Sequence variation at the interface between a nanobody and a KTSC domain-containing protein

The target was a KTSC domain-containing protein from Kroppenstedtia, or possibly one domain of it. Its binding site was largely acidic and combined a loop near the N terminus with a neighbouring patch of strands. No experiments were involved, so all structures and binding effects described here were predicted by computation.

Target sequence: MEDSRYDYDLEKVSYDDLKEILACGREIEFYYKGVRYSITHVASGFSLCRYHSPDPWNFPDDQELLKKARIDGKSLKKIWGEVTVEEIF

Starting nanobody: DVQLVESGGGLVQPGGSLRLSCAASGFTFSKSLMGWFRQAPGKEREFIGAITAVEGRTYYADSEQGRFTISRDNSKNTLYLQMNSLRPEDTAVYYCAKIKYMRRGRVDPSTAAYWGQGTLVTVSS

In silico complex, binder last:
């Protein structure tokens, strides 16, 4: 498998970088206020999962996820300055 | 100012064990991908392994299997390397590094943002 993907400094992943990561079909794990989240590709689009939650939140594409996902009632855009990116796949 | 200070190196007999420490300051350690490298005399600096910021998920070089364990204590801003079953070919200067990213669980030395000064480990009778 050839790896031509862009490499992000994990401590400098901006919200615009998040948009690019998801647009390329990549997956990401991050923490917000001590809680682990993942955004993964699934057959139906993208899935946002909170660690310790049995109910992933599925979206038909990355744009809908970015628009409609809420963590503590806030959009990803509003919280992104407070996340710690653990890994990008 | 970012500082990484390794300690715990020394002389040890083959089959022995050592635990290296890396004291970190000048950055938010709990948000940083960290790793260990080593450089044997006459050789290039080589990746040993890395550990992720929060989960502490570890990735080891393909050549390092089962003898070395990386851990971290975010409350003490300290990175550790436990080395067991040491062999003469493990003789090297061991470096702590703050790393920008990984590719498939591997880290090229050029992706380290900061290096420590190193601690010498000598494995010899």
């Amino acid at each position: 498998m050839e790896d031509s993907r862009y490499d992000y400094d994990l401590e400098k992943v901006s919200y615009d970088d998040l948009k690019e990561i998801l647009a390329c079909g990549r997956e990401i794990e991050f923490y917000y206020k001590g809680v682990r989240y993942s955004i993964t590709h699934v057959a139906s689009g993208f899935s946002l999962c909170r660690y310790h939650s049995p109910d992933p939140w599925n979206f038909p594409d990355d744009q809908e996820l970015l628009k409609k996902a809420r963590i503590d009632g806030k959009s990803l855009k509003k919280i992104w300055g407070e996340v710690t990116v653990e890994e990008i796949f | 100012d970012v500082q990484l200070v390794e300690s715990g190196g020394g002389l040890v007999q083959p089959g022995g064990s050592l635990r290296l420490s890396c004291a970190a300051s000048g950055f938010t350690f709990s948000k940083s991908l960290m790793g260990w490298f080593r450089q044997a005399p006459g050789k290039e600096r080589e990746f040993i392994g890395a550990i992720t910021a929060v989960e502490g998920r570890t990735y080891y070089a393909d050549s390092e299997q089962g003898r070395f364990t990386i851990s971290r204590d975010n409350s003490k801003n300290t990175l550790y390397l436990q080395m067991n079953s040491l062999r003469p070919e493990d003789t090297a200067v061991y470096y702590c590094a703050k790393i920008k990213y990984m590719r498939r669980g591997r880290v090229d030395p050029s992706t380290a943002a900061y290096w420590g000064q190193g601690t010498l480990v000598t494995v010899s009778s």

Residues were numbered sequentially along each chain, without an antibody numbering scheme. The nanobody's CDR2 lay against the target's strands at Y31, R36, E86 and E87, while CDR3 followed the target's N-terminal stretch from D3 to E11. CDR1 touched both regions, at target L10, E11 and T84. Each nanobody mutant was compared with the parent sequence, meaning the best design up to that point.

The first mutant carried A53→R and V54→N in CDR2. A53 had only grazed target E86, whereas V54 had rested on target Y31 and made a backbone hydrogen bond to E86. Predicted affinity decreased sharply, and no reliable binding pose emerged. A bulky arginine may not have fitted, or asparagine may have been too polar to replace valine against the aromatic ring.

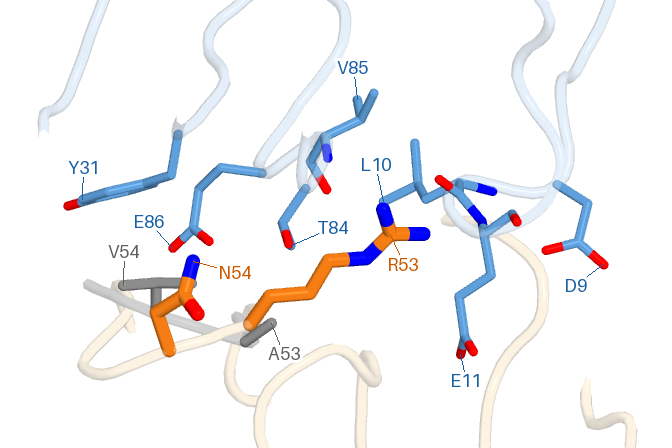
A53→R and V54→N overlaid on the parent pose, with old side chains in gray, new ones in orange and target residues, including Y31, T84 and E86, in blue. Only one of the repeated predictions is pictured each time, with dashes for its possible hydrogen bonds; only those that persist from model to model count as bonds in the text.

S32→F and R57→K were tested next. S32 had hydrogen-bonded to target E11, and R57 had formed salt bridges with target E29 and E87. The mutant scored far below the parent sequence and could not be placed with confidence. Phenylalanine lacks serine's hydroxyl and needs much more room, which offered one explanation, although the two mutations were not separated.

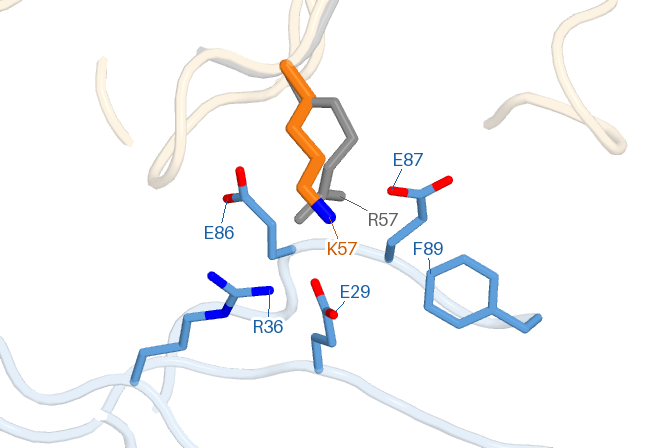
R57→K overlaid on the parent pose, near target E29, R36 and E87.

The third mutant combined E55→H, Y101→T and T111→L. E55 had hydrogen-bonded to target Y31, paired with target R36 and lain against target E86. Y101 had contacted target D7 and Y8, while T111 had no steady partner. This mutant was predicted to bind more tightly and became the parent sequence. H55 packed against Y31 and R36, hydrogen-bonded to R36 and kept a backbone bond to E86. T101 additionally reached target L10, L111 met D7, and nanobody T52 and M102 gained contact with target E87. Removing a negative charge beside E86 plausibly helped, as might the added packing.

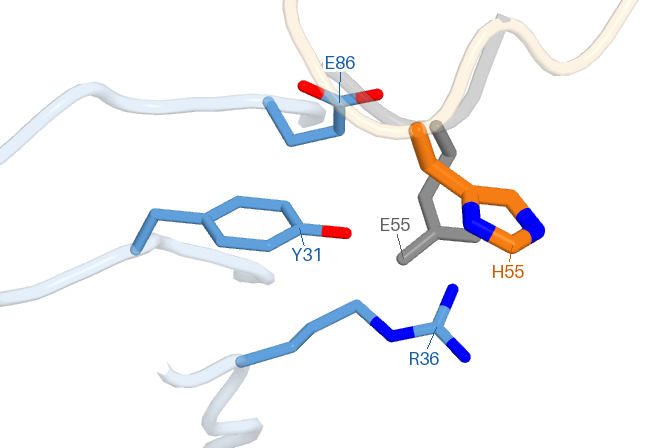
E55→H with target Y31, R36 and E86.

On this background, H55→S was paired with R104→Y. H55 had lain against target Y31 and R36, while R104, initially paired with target D3, no longer held a steady contact. Predicted affinity increased, and both mutations were carried forward. S55 gave up R36 but kept Y31 and added a hydrogen bond to target E86 alongside its backbone bond, and Y104 settled against target R5. A small hydroxyl probably suited the carboxylate, and an aromatic ring may have been a better neighbour for R5 than another positive charge.

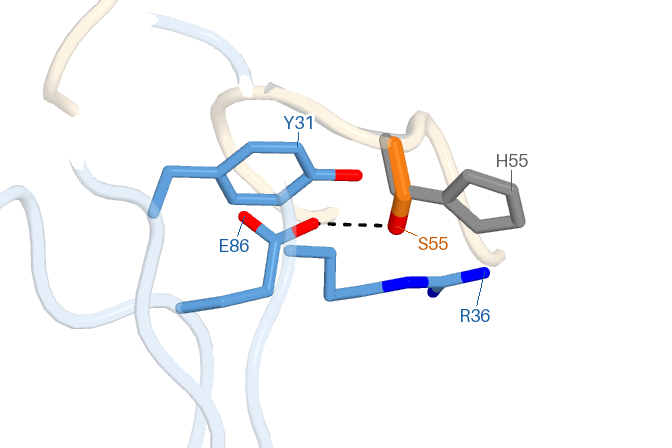
H55→S with target Y31, R36 and E86.

T52→H, K98→H and K100→N altered both halves of the interface. T52 had hydrogen-bonded to target E86, K98 had formed a salt bridge with target E11, and K100 had lain on target D9 while bonding backbone to backbone with target L10. The mutant was predicted to bind far more weakly and had no dependable pose. Losing two lysines facing an acidic loop was a likely cost, perhaps compounded by crowding at position 52.

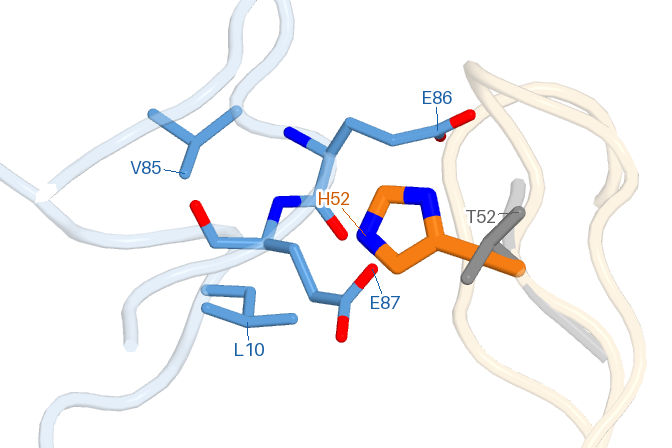
T52→H overlaid on the parent pose, near target L10, E86 and E87.

In the sixth mutant, S55→T changed the serine bonded to target E86, and T101→R replaced a threonine that by then touched only target D7. It scored far below the parent sequence, and its placement was uncertain. Arginine might have seemed suited to an acidic loop, but its length, or the extra methyl group at position 55, may have outweighed any attraction.

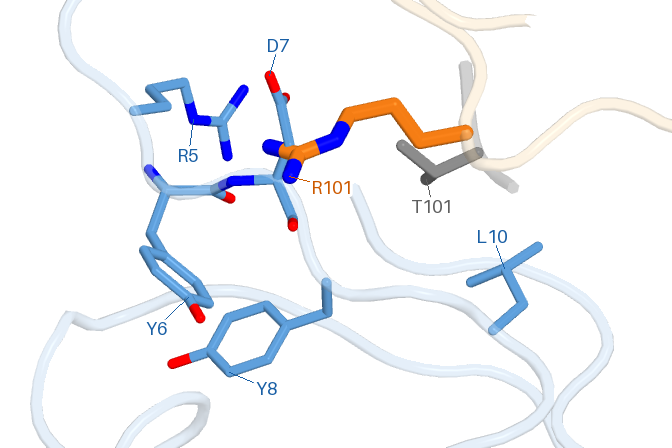
T101→R overlaid on the parent pose, near target R5, D7, Y8 and L10.

V54→E and R57→G replaced a valine lying against target Y31 and T84 and the arginine paired with target E29 and E87. A large decrease in predicted affinity followed, with no trustworthy model of the complex. Both mutations made CDR2 more negative, which probably set it against the target's glutamates.

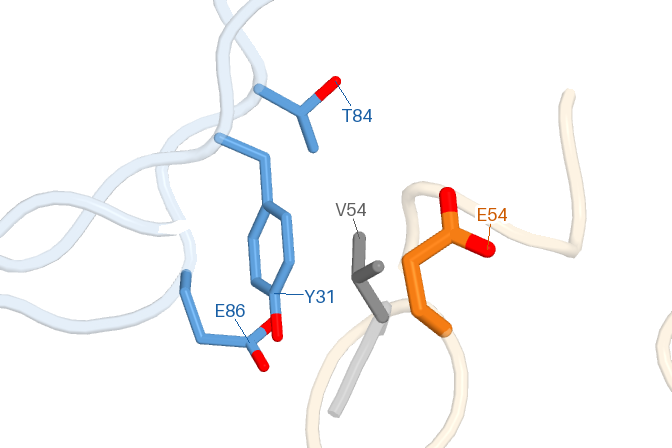
V54→E overlaid on the parent pose, near target Y31, T84 and E86.

Another mutant carried K31→L, R57→Y and K100→W. Nanobody K31 had touched target T84, R57 had paired with the same two target glutamates, and K100 had contacted target D9 and L10. Binding was predicted to be much weaker, and the new contacts could not be assigned. Exchanging three positive residues for bulky neutral ones presumably reduced attraction to the acidic surface.

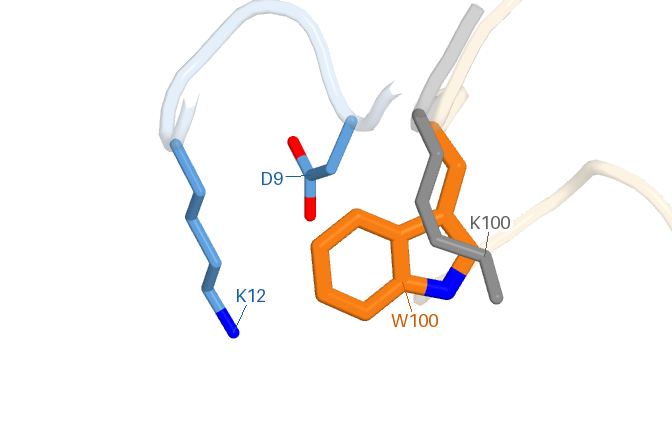
K100→W overlaid on the parent pose, near target D9 and K12.

S55→T was then combined with the reversion Y104→R, affecting the serine's contacts with target Y31 and E86 and the tyrosine's with target R5. This pair scored far below the parent sequence. T55 kept the serine's bonds and also touched target R36, but R104 found no stable partner, and nanobody V54 lost target T84. The missing tyrosine contact, a small displacement of CDR2, or both could have been responsible.

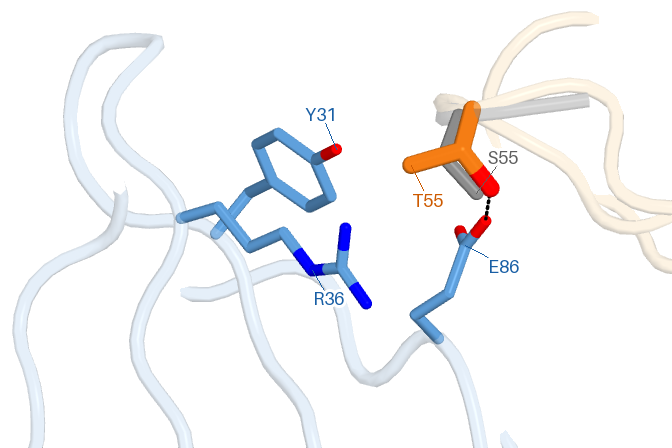
S55→T with target Y31, R36 and E86.

The tenth mutant introduced T52→V and R103→H, where T52 had hydrogen-bonded to target E86 and R103 had formed a salt bridge with target D7. Predicted affinity decreased. V52 still lay against target E86 and E87 but lacked the hydrogen bond. H103 touched target R5 and hydrogen-bonded to D7, while nanobody Y104 lost its packing against R5. Similar shape and a neutral hydrogen bond apparently did not make up for a hydroxyl and a charge pair.

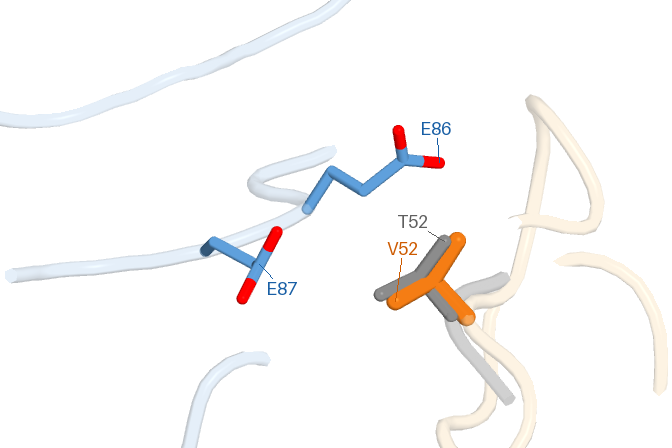
T52→V with target E86 and E87.

S55→G and Y104→G removed one side chain that had contacted target Y31 and E86 and another that had rested on target R5. The mutant was predicted to bind far more weakly. G55 retained only the backbone bond to E86, and G104 scarcely reached R5. Nanobody V54 and G56 gained contacts with E86, but V54 lost target T84 and M102 lost target E87. The glycines probably cost packing and made both loops more flexible.

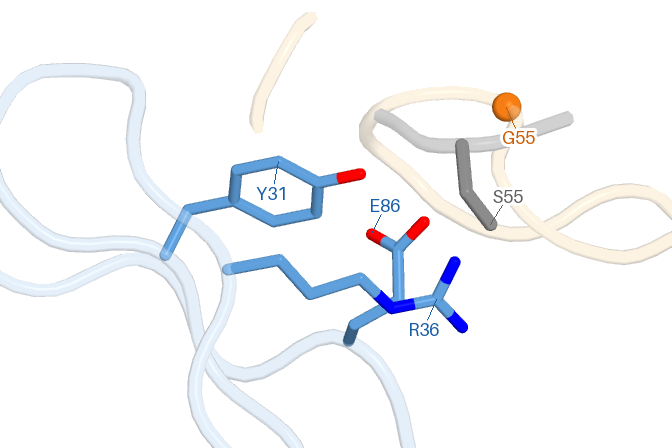
S55→G with target Y31, R36 and E86.

Three CDR3 mutations, I99→T, T101→Y and V107→L, were made together. Of the original residues, only T101 had a steady contact, with target D7. Predicted affinity decreased greatly, and the pose was unresolved. Since the starting nanobody had accommodated Y101, the other two mutations may have contributed by disturbing the shape of the loop.

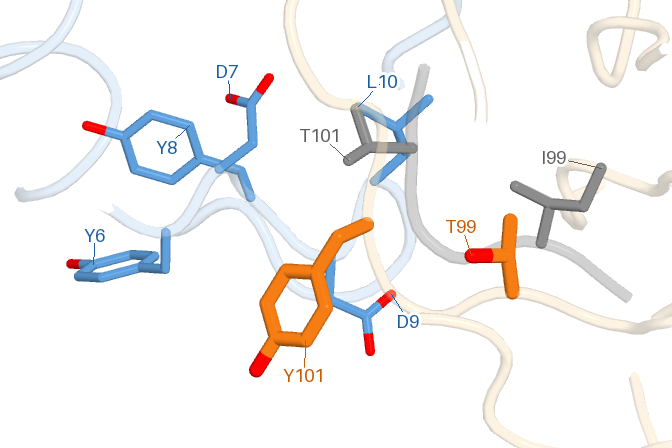
T101→Y and I99→T with target residues Y6 to L10.

S32→D was next paired with R57→K, changing the residues that had bonded to target E11 and to target E29 and E87, respectively. The mutant scored far below the parent sequence and yielded no credible pose. Aspartate would have put a negative charge beside E11 where serine had offered a hydrogen bond, making repulsion a plausible cause.

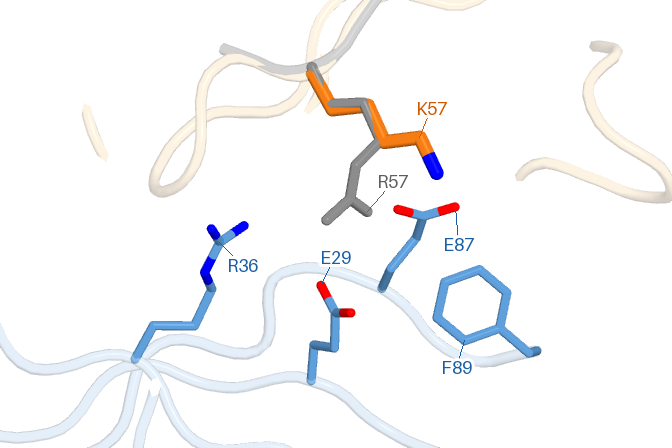
R57→K overlaid on the parent pose, near target E29, R36, E87 and F89.

The double reversion T101→Y and Y104→R replaced residues touching target D7 and R5, respectively. It was predicted to bind much more weakly. Y101 still met D7, but R104 had no lasting contact, and nanobody M102 and L111 lost target E87 and D7. A small residue at 101 together with tyrosine at 104 thus seemed to seat CDR3 better.

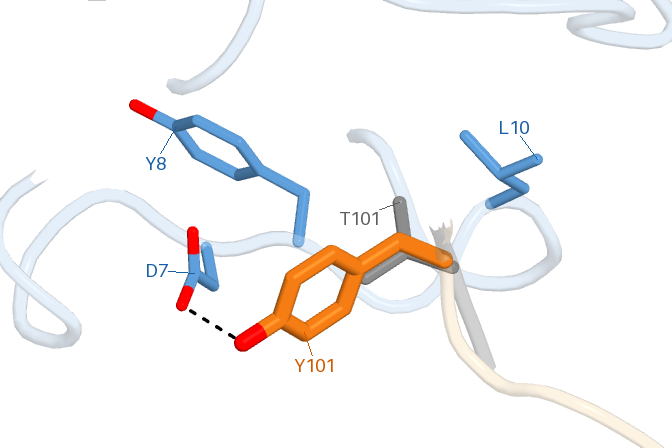
T101→Y with target D7, Y8 and L10.

A53→S and M102→A changed an alanine at the edge of target E86 and a methionine lying on target E87. The mutant scored below the parent sequence. S53 hydrogen-bonded to E86, but A102 only brushed target D7 and R26. Nanobody T28 gained bonds to target E11, while S32, L33 and K100 lost side-chain contacts with target E11, L10 and D9, respectively. The new bonds apparently did not repay the contacts lost across the interface.

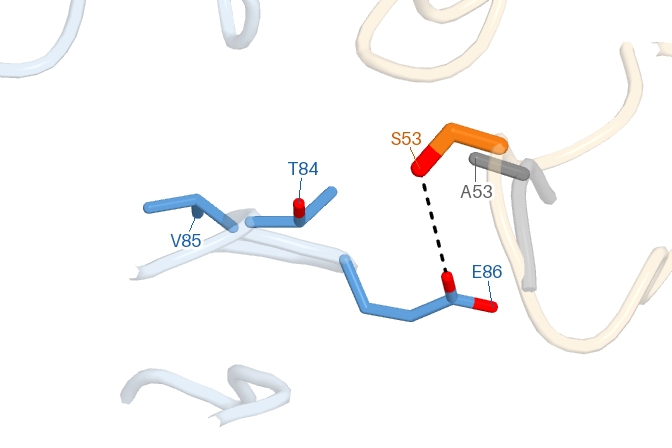
A53→S with target T84, V85 and E86.

R57→K was also combined with A112→V. R57 had paired with target E29 and E87 but sat close to the like-charged target R36, and A112 had no steady contact. Predicted affinity increased, and both mutations were kept. K57 only grazed E87, V112 made no stable contact, and nanobody Y104 no longer packed against target R5, although it hydrogen-bonded to it. These contacts did not readily explain the gain, though reduced repulsion from R36 was possible. The result suggested that the position 32 mutations had driven the losses in the earlier R57→K mutants.

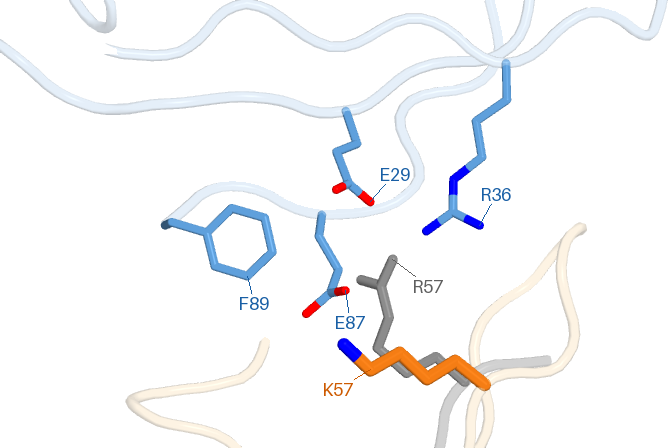
R57→K with target E29, R36, E87 and F89.

This mutant was the best overall, scoring far above the starting nanobody with a confidently predicted interface. It differed from the start by E55→S, R57→K, Y101→T, R104→Y, T111→L and A112→V.

Final nanobody: DVQLVESGGGLVQPGGSLRLSCAASGFTFSKSLMGWFRQAPGKEREFIGAITAVSGKTYYADSEQGRFTISRDNSKNTLYLQMNSLRPEDTAVYYCAKIKTMRYGRVDPSLVAYWGQGTLVTVSS

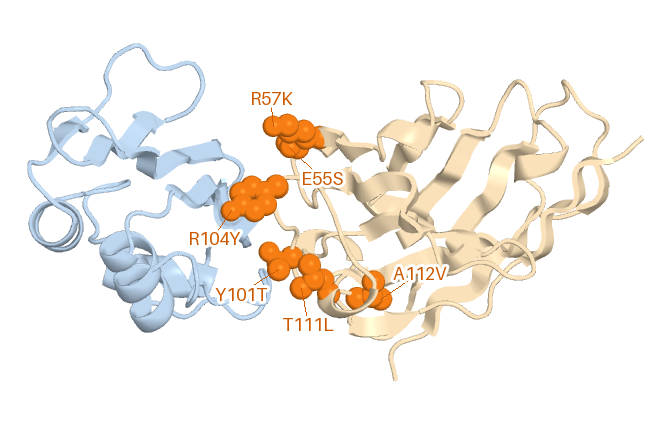
The final complex, with the target in pale blue, the nanobody in pale orange and side chains that differ from the start as orange spheres.

Against the target's strands, the predictions favored compact, neutral side chains: hydroxyls at nanobody T52 and S55 to bond with target E86, and a hydrophobic V54 against target Y31 and T84. Nanobody Y59 and M102 covered target E87, and K31 rested on T84. Along the acidic loop, they favored keeping nanobody S32 and K98 at target E11, L33 and K100 at target L10 and D9, and R103 at target D7. A small T101 and a hydrophobic L111 beside D7, with tyrosine at 104 facing target R5, completed the interface.

The predictions disfavored mutants with acidic residues at nanobody positions 32, 54 or 55, bulky ones at 32, 52, 53 or 101, glycines at 55 and 104, or replacements of the lysines facing the loop. Because mutations were always tested in combination, these preferences remained inferences for any single position. Positive charge appeared useful only where it was well placed, since the best design dispensed with the starting salt bridges at both 57 and 104.